# A nanobody at the surface of a SnoaL-like protein

Our target was a bacterial SnoaL-like domain-containing protein, or possibly one domain of it. Its site was built from several strands, together with neighboring helices and loops.

The target had this sequence: MLDAEKRALIERYVRAYNDFNVDAMLATLAPDIRFENYAGEQLTVDSDGIDAFRRLAEQAAAHFRQREQRLLSVSIGPKAALTRVAYRGVLAGPSGDYRSGTVIELEGTTEFTFASGLIAKIVDCS

The binder, a 118-residue nanobody, began as: QVQLVESGGGLVQAGGSLRLSCAASRSNIIRISAGWYRQAPGKQRELVADIKNPSNPTYADSVKGRFTIARDNAKNTAYLQMNSLKPEDTAVYYCNAERLGRALNELWGQGTQVTVSS

All the structures and binding effects that follow were computed, and none was measured. Residues are numbered sequentially along each chain, without an antibody scheme. Each design was made from the best one so far, which I'll call the parent.

## CDR3 and the target's strands

The first design was Ala34Val/Arg102Leu/Ala103Val/Leu104Asn, and its predicted binding was weaker than the parent's. The binder's Arg102, in CDR3, had formed a salt bridge with target Asp124 and hydrogen bonds with Gln69, Thr110 and Ser126. Leucine's side chain could offer neither, a plausible reason for the decline. But three other residues changed too, and the new complex could not be modelled reliably.

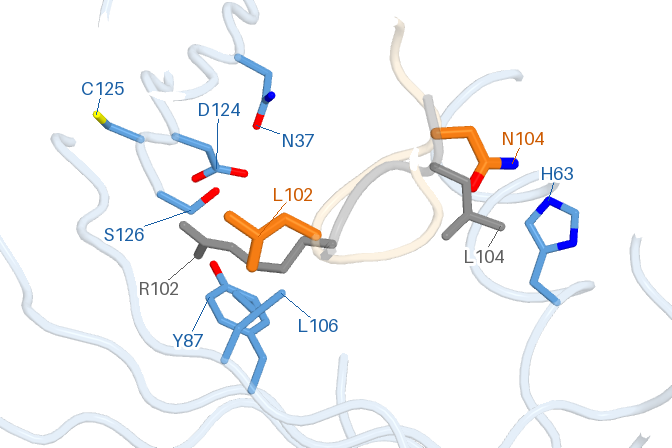
Arg102Leu/Leu104Asn near target His63, Tyr87 and Asp124, with old side chains gray, new ones orange and target residues blue. The close-ups each come from a single predicted structure, whose polar contacts are dashed; a bond that most other predictions lack is treated as absent in the text.

For Glu98Asp/Arg99Ala/Leu100Ile/Asn105Ser, the computed effect on binding was neutral. The shortened binder residues 98 and 99 lost their contacts, including a salt bridge from Glu98 to target Arg99. As the nanobody shifted, its Ile100 nestled among target His63, Phe64, Leu91 and Ile104, and its Ser105 hydrogen-bonded to Thr44. Gains may have offset losses, and the parent stayed.

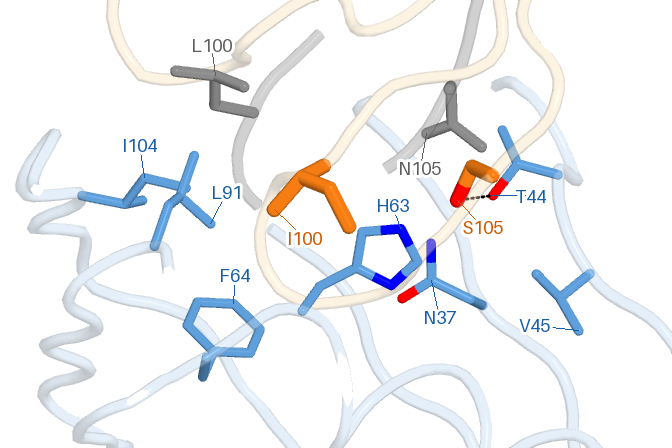
Leu100Ile/Asn105Ser with target Thr44, His63, Phe64, Leu91 and Ile104.

Pro54Ile/Arg102Tyr weakened predicted binding. The binder's Pro54 had only grazed target Gly96, so suspicion fell on the tyrosine, which lacked the positive charge to pair with target Asp124. No dependable structure emerged to confirm that reading.

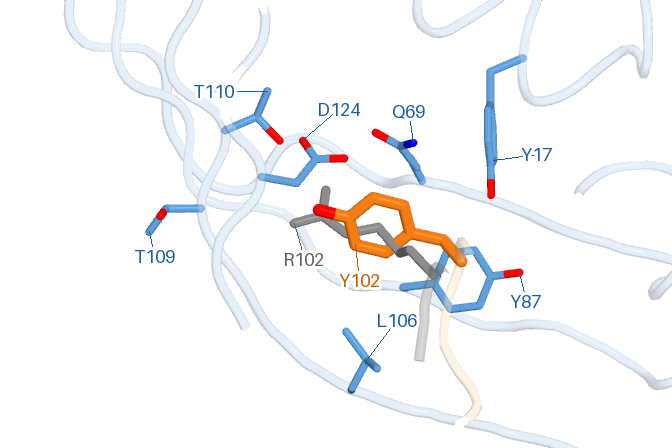
Arg102Tyr with target Gln69, Tyr87 and Asp124.

The next change was Lys52Gln/Arg102Pro, and the modelled outcome was a decline. The binder's Lys52 had rested against target Tyr98 and shared a backbone hydrogen bond with it. Proline removed arginine's charge and a backbone hydrogen-bond donor, and may have constrained the loop, though the new arrangement remained uncertain.

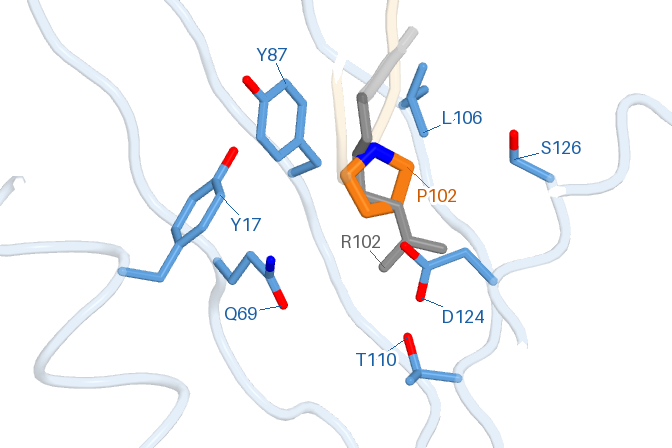
Arg102Pro with target Tyr17, Thr110 and Asp124.

Then came Ile32Leu/Ala103Val/Asn105Gly/Glu106Gln, whose predicted binding was stronger than the parent's. Where alanine had touched target Asn37, the larger valine also reached Phe35. Glycine gave up most of the packing against target Thr44, but the neighboring binder Gln106 made a backbone-to-backbone hydrogen bond with that threonine. Perhaps the flexible glycine let CDR3 settle along the strand.

The nanobody also shifted, trading hydrogen bonds from its Lys52 and Glu98 to target Tyr98 for one from its Ile29 backbone. No single substitution could claim the credit, and all four were carried forward.

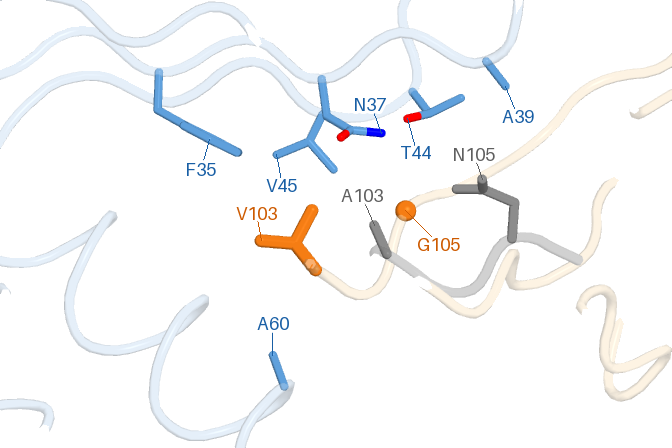
Ala103Val/Asn105Gly with target Phe35, Asn37, Thr44 and Val45.

With Gly101Val/Leu104Thr, the expected effect on binding was neutral. Valine added packing against target Leu106, while threonine exchanged leucine's contact with target Gln59 for a hydrogen bond to His63. The binder's Arg102 lost its backbone hydrogen bond to target Tyr17, possibly cancelling any benefit. Neither substitution was kept.

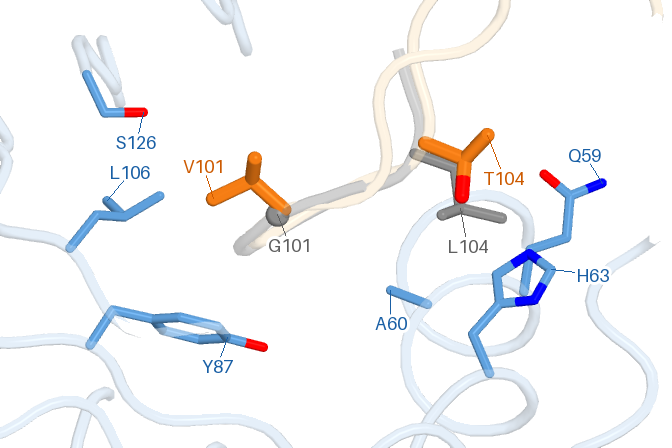
Gly101Val/Leu104Thr with target Gln59, His63 and Leu106.

## CDR1, CDR3 and the surface around target Tyr98

Ser27Phe/Gly105His left predicted binding about where it was, so the parent remained. Binder position 27 lost its backbone hydrogen bond to target Tyr98, but binder Arg31 gained one. Histidine packed against target Thr44 and hydrogen-bonded to it, suggesting that glycine was not the only workable residue there.

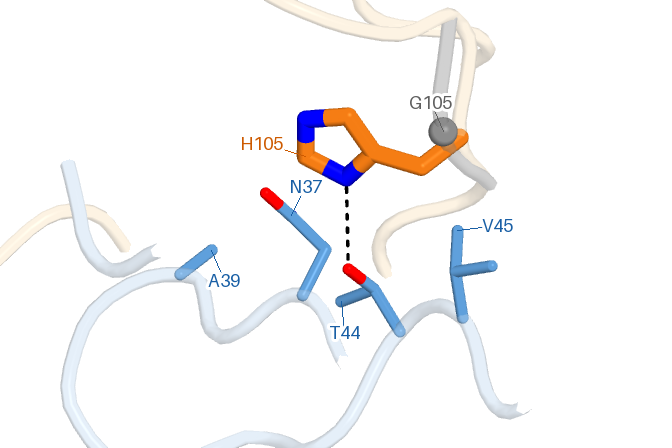
Gly105His with target Asn37, Thr44 and Val45.

The binder next received Ser27Thr/Asn28Ser, with no real change in computed binding. Both positions still hydrogen-bonded to target Tyr98 through their backbones, which may explain why the side chains mattered little. New contacts from binder Arg31 to the same loop brought no clear advantage, and the design was set aside.

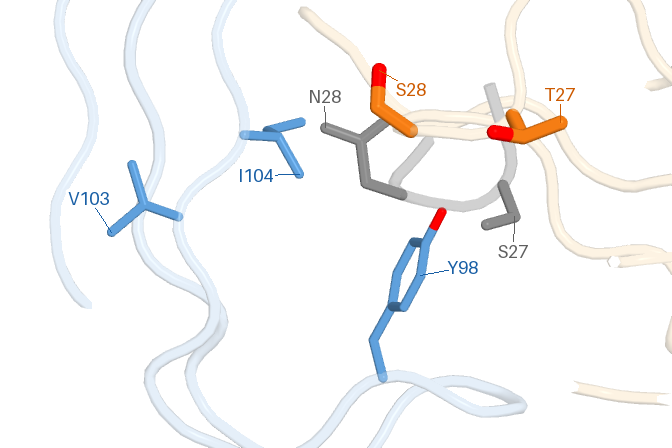
Ser27Thr/Asn28Ser with target Tyr98, Val103 and Ile104.

The following design was Asn28Val/Arg99Ile/Leu100Met/Arg102Met, and its predicted binding was far weaker than the parent's. The binder's Arg99 had hydrogen-bonded to the backbone of target Ser126, close to the partners of Arg102. Making both arginines hydrophobic probably left this polar patch unsatisfied, although four substitutions and no trustworthy structure made the blame hard to divide.

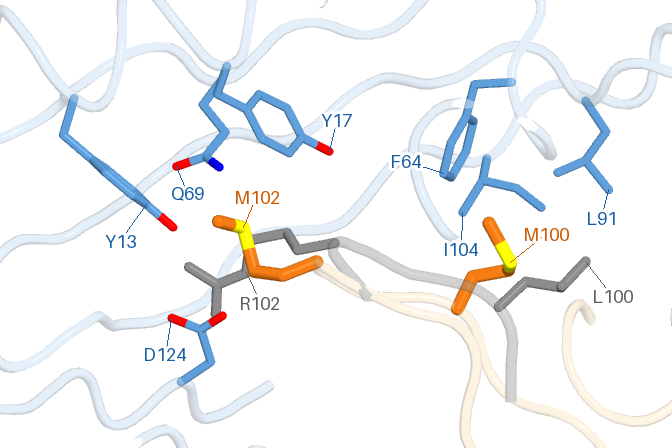
Leu100Met/Arg102Met with target Phe64, Gln69, Leu91 and Asp124.

For Arg31Glu/Gly101Arg, the modelled effect on binding was neutral. Binder Arg31 had hydrogen-bonded to target Ser95, whereas glutamate merely brushed that loop. The new arginine at 101 lay against target Leu106 without finding a salt bridge, so simply adding positive charge to CDR3 seemed insufficient. The parent was retained.

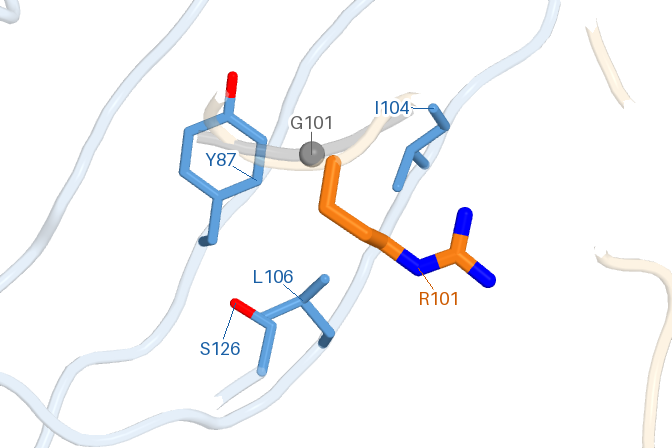
Gly101Arg with target Tyr87, Leu106 and Ser126.

Leu100Phe/Leu107Phe left expected binding essentially unchanged. The ring at binder position 100 kept contact with target His63 and Leu91 but not Tyr98, and the ring at 107 leaned on target Ala39 and Gln42. Binder Ile29 lost its backbone hydrogen bond to Tyr98. The extra bulk apparently bought nothing overall and was not kept.

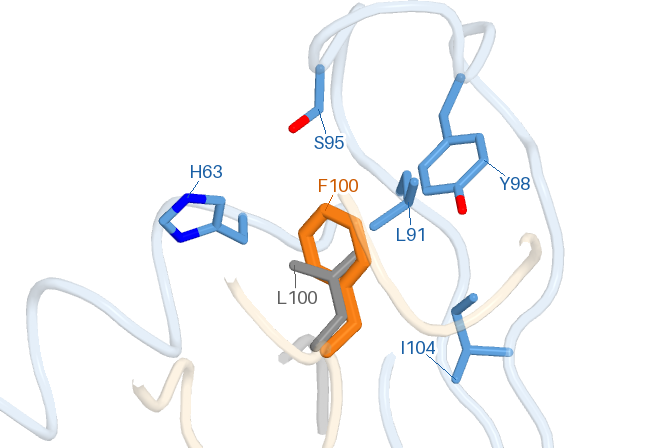
Leu100Phe with target His63, Leu91 and Tyr98.

Another change, Arg99Val/Arg102Leu, brought a steep decline in predicted binding. This time only the two binder arginines had changed, which tied the loss to that pair. The complex could not be placed with confidence, but neither hydrocarbon side chain could have replaced their hydrogen bonds or the salt bridge to target Asp124.

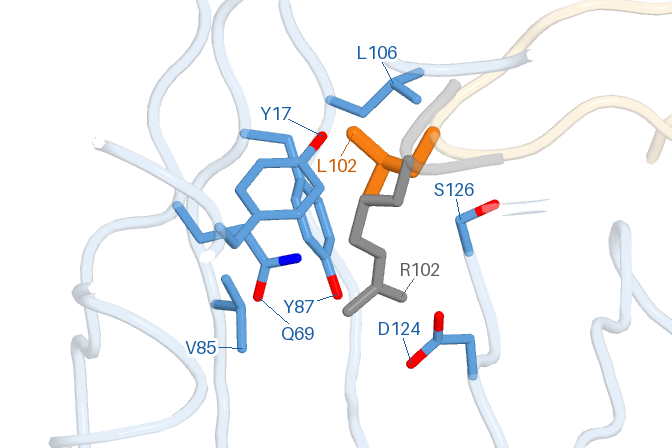
Arg102Leu with target Gln69, Tyr87, Asp124 and Ser126.

Next was Arg31Phe/Asn53Ser, whose computed binding was stronger than the parent's. Phenylalanine surrendered arginine's contacts with target Ser95 and Gly96 and only skimmed Tyr98. Serine just reached target Asp97, where asparagine had made no lasting contact. Binder Leu32 newly packed against target His63, which may have helped, but the contacts did not readily explain the gain. This design became the parent.

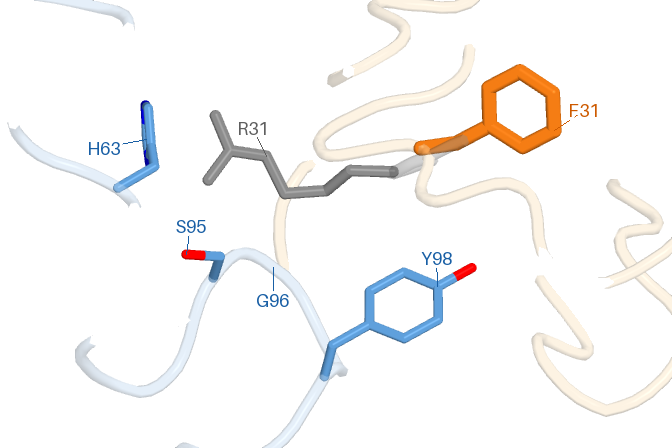
Arg31Phe with target His63, Ser95, Gly96 and Tyr98.

With Ile30Leu/Leu32Ile/Arg102Asp/Gly105Arg, the predicted effect on binding was strongly unfavorable. Aspartate hydrogen-bonded to target Tyr13, Gln69 and Tyr87, but put a negative charge beside target Asp124. The nanobody moved, its new Arg105 took over the salt bridge to Asp124, and its Arg71 and Asn73 lost their links to target Asp97. A nearby arginine evidently did not rescue the design, perhaps because the repulsion and displacement cost too much.

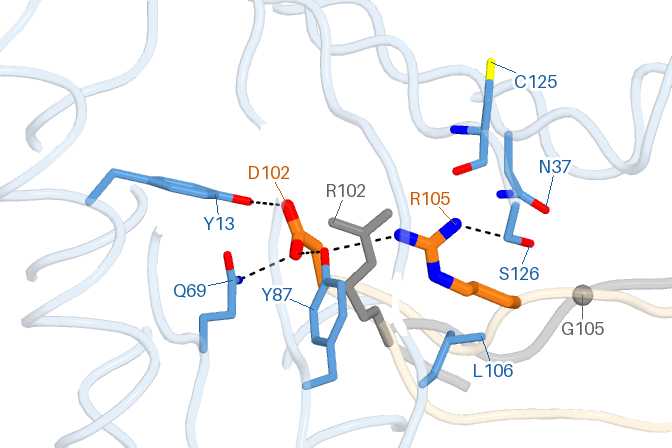
Arg102Asp/Gly105Arg with target Tyr13, Gln69, Tyr87 and Ser126.

## The target's Asp97 loop, helices and strands

Pro54Ser/Leu104Val strengthened modelled binding. In CDR2, proline had simply rested against target Asp97, whereas serine hydrogen-bonded to it through both backbone and side chain. A hydroxyl and a freed backbone amide were natural partners for an aspartate. Valine kept leucine's contact with target Gln59, so serine looked the likelier contributor, though neither was tested alone. Binder Arg71 lost its salt bridge to Asp97, yet both substitutions passed into the new parent.

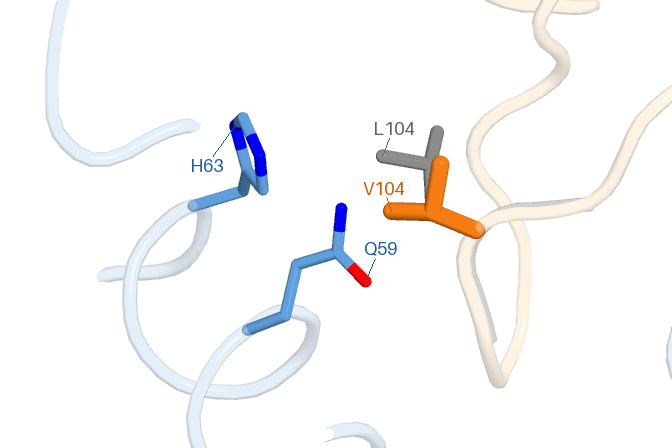
Leu104Val with target Gln59 and His63.

The binder was then given Ile30Val/Leu100Tyr, and its expected binding declined. The shorter valine lost isoleucine's packing against target Tyr98 and Ile104. Tyrosine kept target His63 and reached Leu91, but let go of Phe64 and Ile104. Poorer coverage of this hydrophobic patch may have been responsible, along with the loss of binder Ser54's backbone hydrogen bond to Asp97.

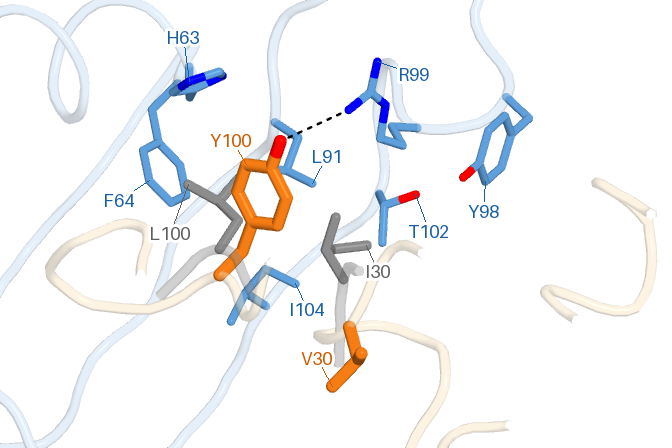
Ile30Val/Leu100Tyr with target His63, Phe64, Tyr98 and Ile104.

The design after that, Ile29Tyr/Ser54His, had predicted binding on par with the parent's and was not adopted. Binder position 29 traded a backbone hydrogen bond to target Tyr98 for packing against Ala39. Histidine lost serine's side-chain bond to target Asp97 but kept the backbone one, hinting that the hydroxyl was dispensable.

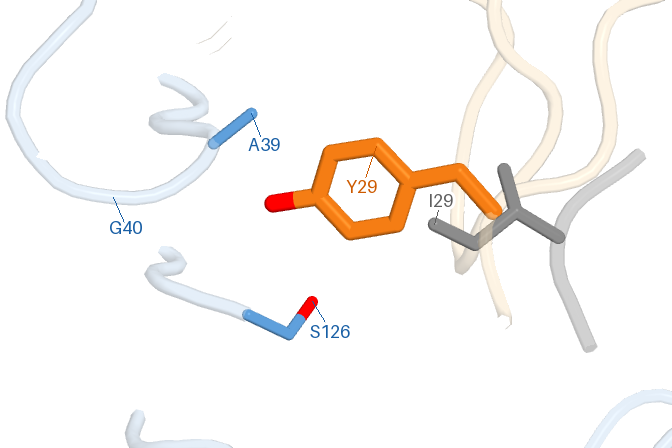
Ile29Tyr with target Ala39, Gly40 and Ser126.

For Arg102Ile/Leu107Met, the computed effect on binding was unfavorable. Isoleucine fitted against target Tyr17 and Tyr87, but arginine's salt bridge and hydrogen bonds were gone. Methionine touched target Ala39 in place of Thr44. Hydrophobic packing seemed a poor substitute for the polar network.

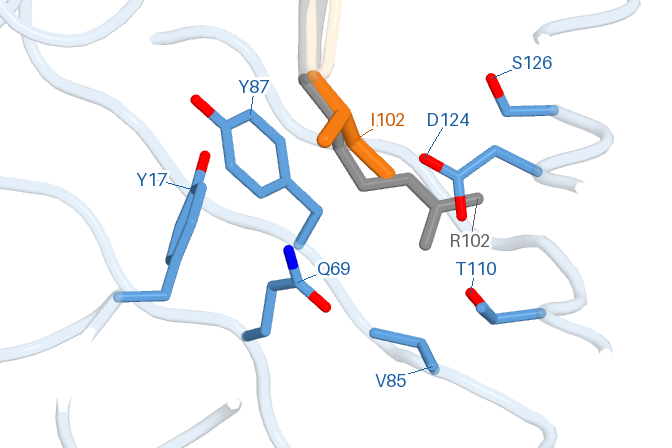
Arg102Ile with target Tyr17, Tyr87 and Asp124.

## The interface as a whole

The best design was the parent formed by Pro54Ser/Leu104Val. Altogether it carried Arg31Phe/Ile32Leu/Asn53Ser/Pro54Ser/Ala103Val/Leu104Val/Asn105Gly/Glu106Gln. Its interface was modelled with confidence, and its predicted binding was far better than that of the starting nanobody.

Its sequence was: QVQLVESGGGLVQAGGSLRLSCAASRSNIIFLSAGWYRQAPGKQRELVADIKSSSNPTYADSVKGRFTIARDNAKNTAYLQMNSLKPEDTAVYYCNAERLGRVVGQLWGQGTQVTVSS

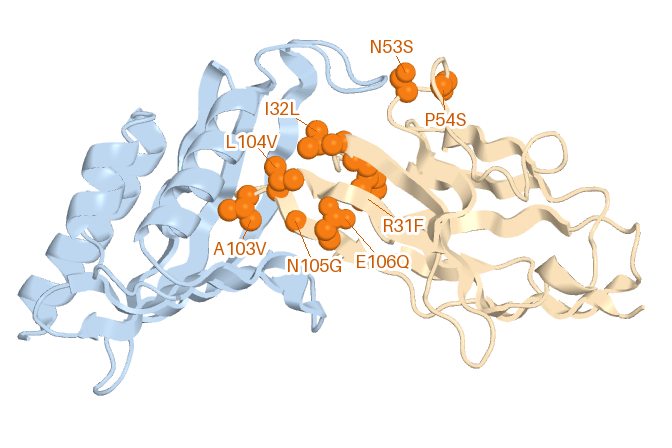
The final complex, with the target pale blue, the binder pale orange and side chains that differ from the start as orange spheres.

So what did this target want from a binder? Above all, the predictions favored arginine at binder position 102, long enough to pack along target Tyr87 while pairing with Asp124 and hydrogen-bonding to Gln69, Thr110 and nearby backbone. Every design that replaced it fared worse, although it was never changed alone.

Around that anchor, they favored hydrophobic binder residues: Ile30 and Leu100 over target Ile104, and Val103 against target Phe35 and Asn37. Isoleucine and phenylalanine also appeared tolerable at position 100. Backbone hydrogen bonds accompanied the gains too, from binder residue 106 to target Thr44, from CDR1 to target Tyr98, and from serine at 54 to target Asp97. Binder positions 27, 101 and 105 accepted quite different side chains.

The predictions argued against hydrophobic, aromatic or acidic residues, or proline, at binder position 102, and against combining a shorter side chain at 30 with tyrosine at 100. The steepest predicted losses came in designs that placed an acid beside target Asp124 or made both binder Arg99 and Arg102 hydrophobic.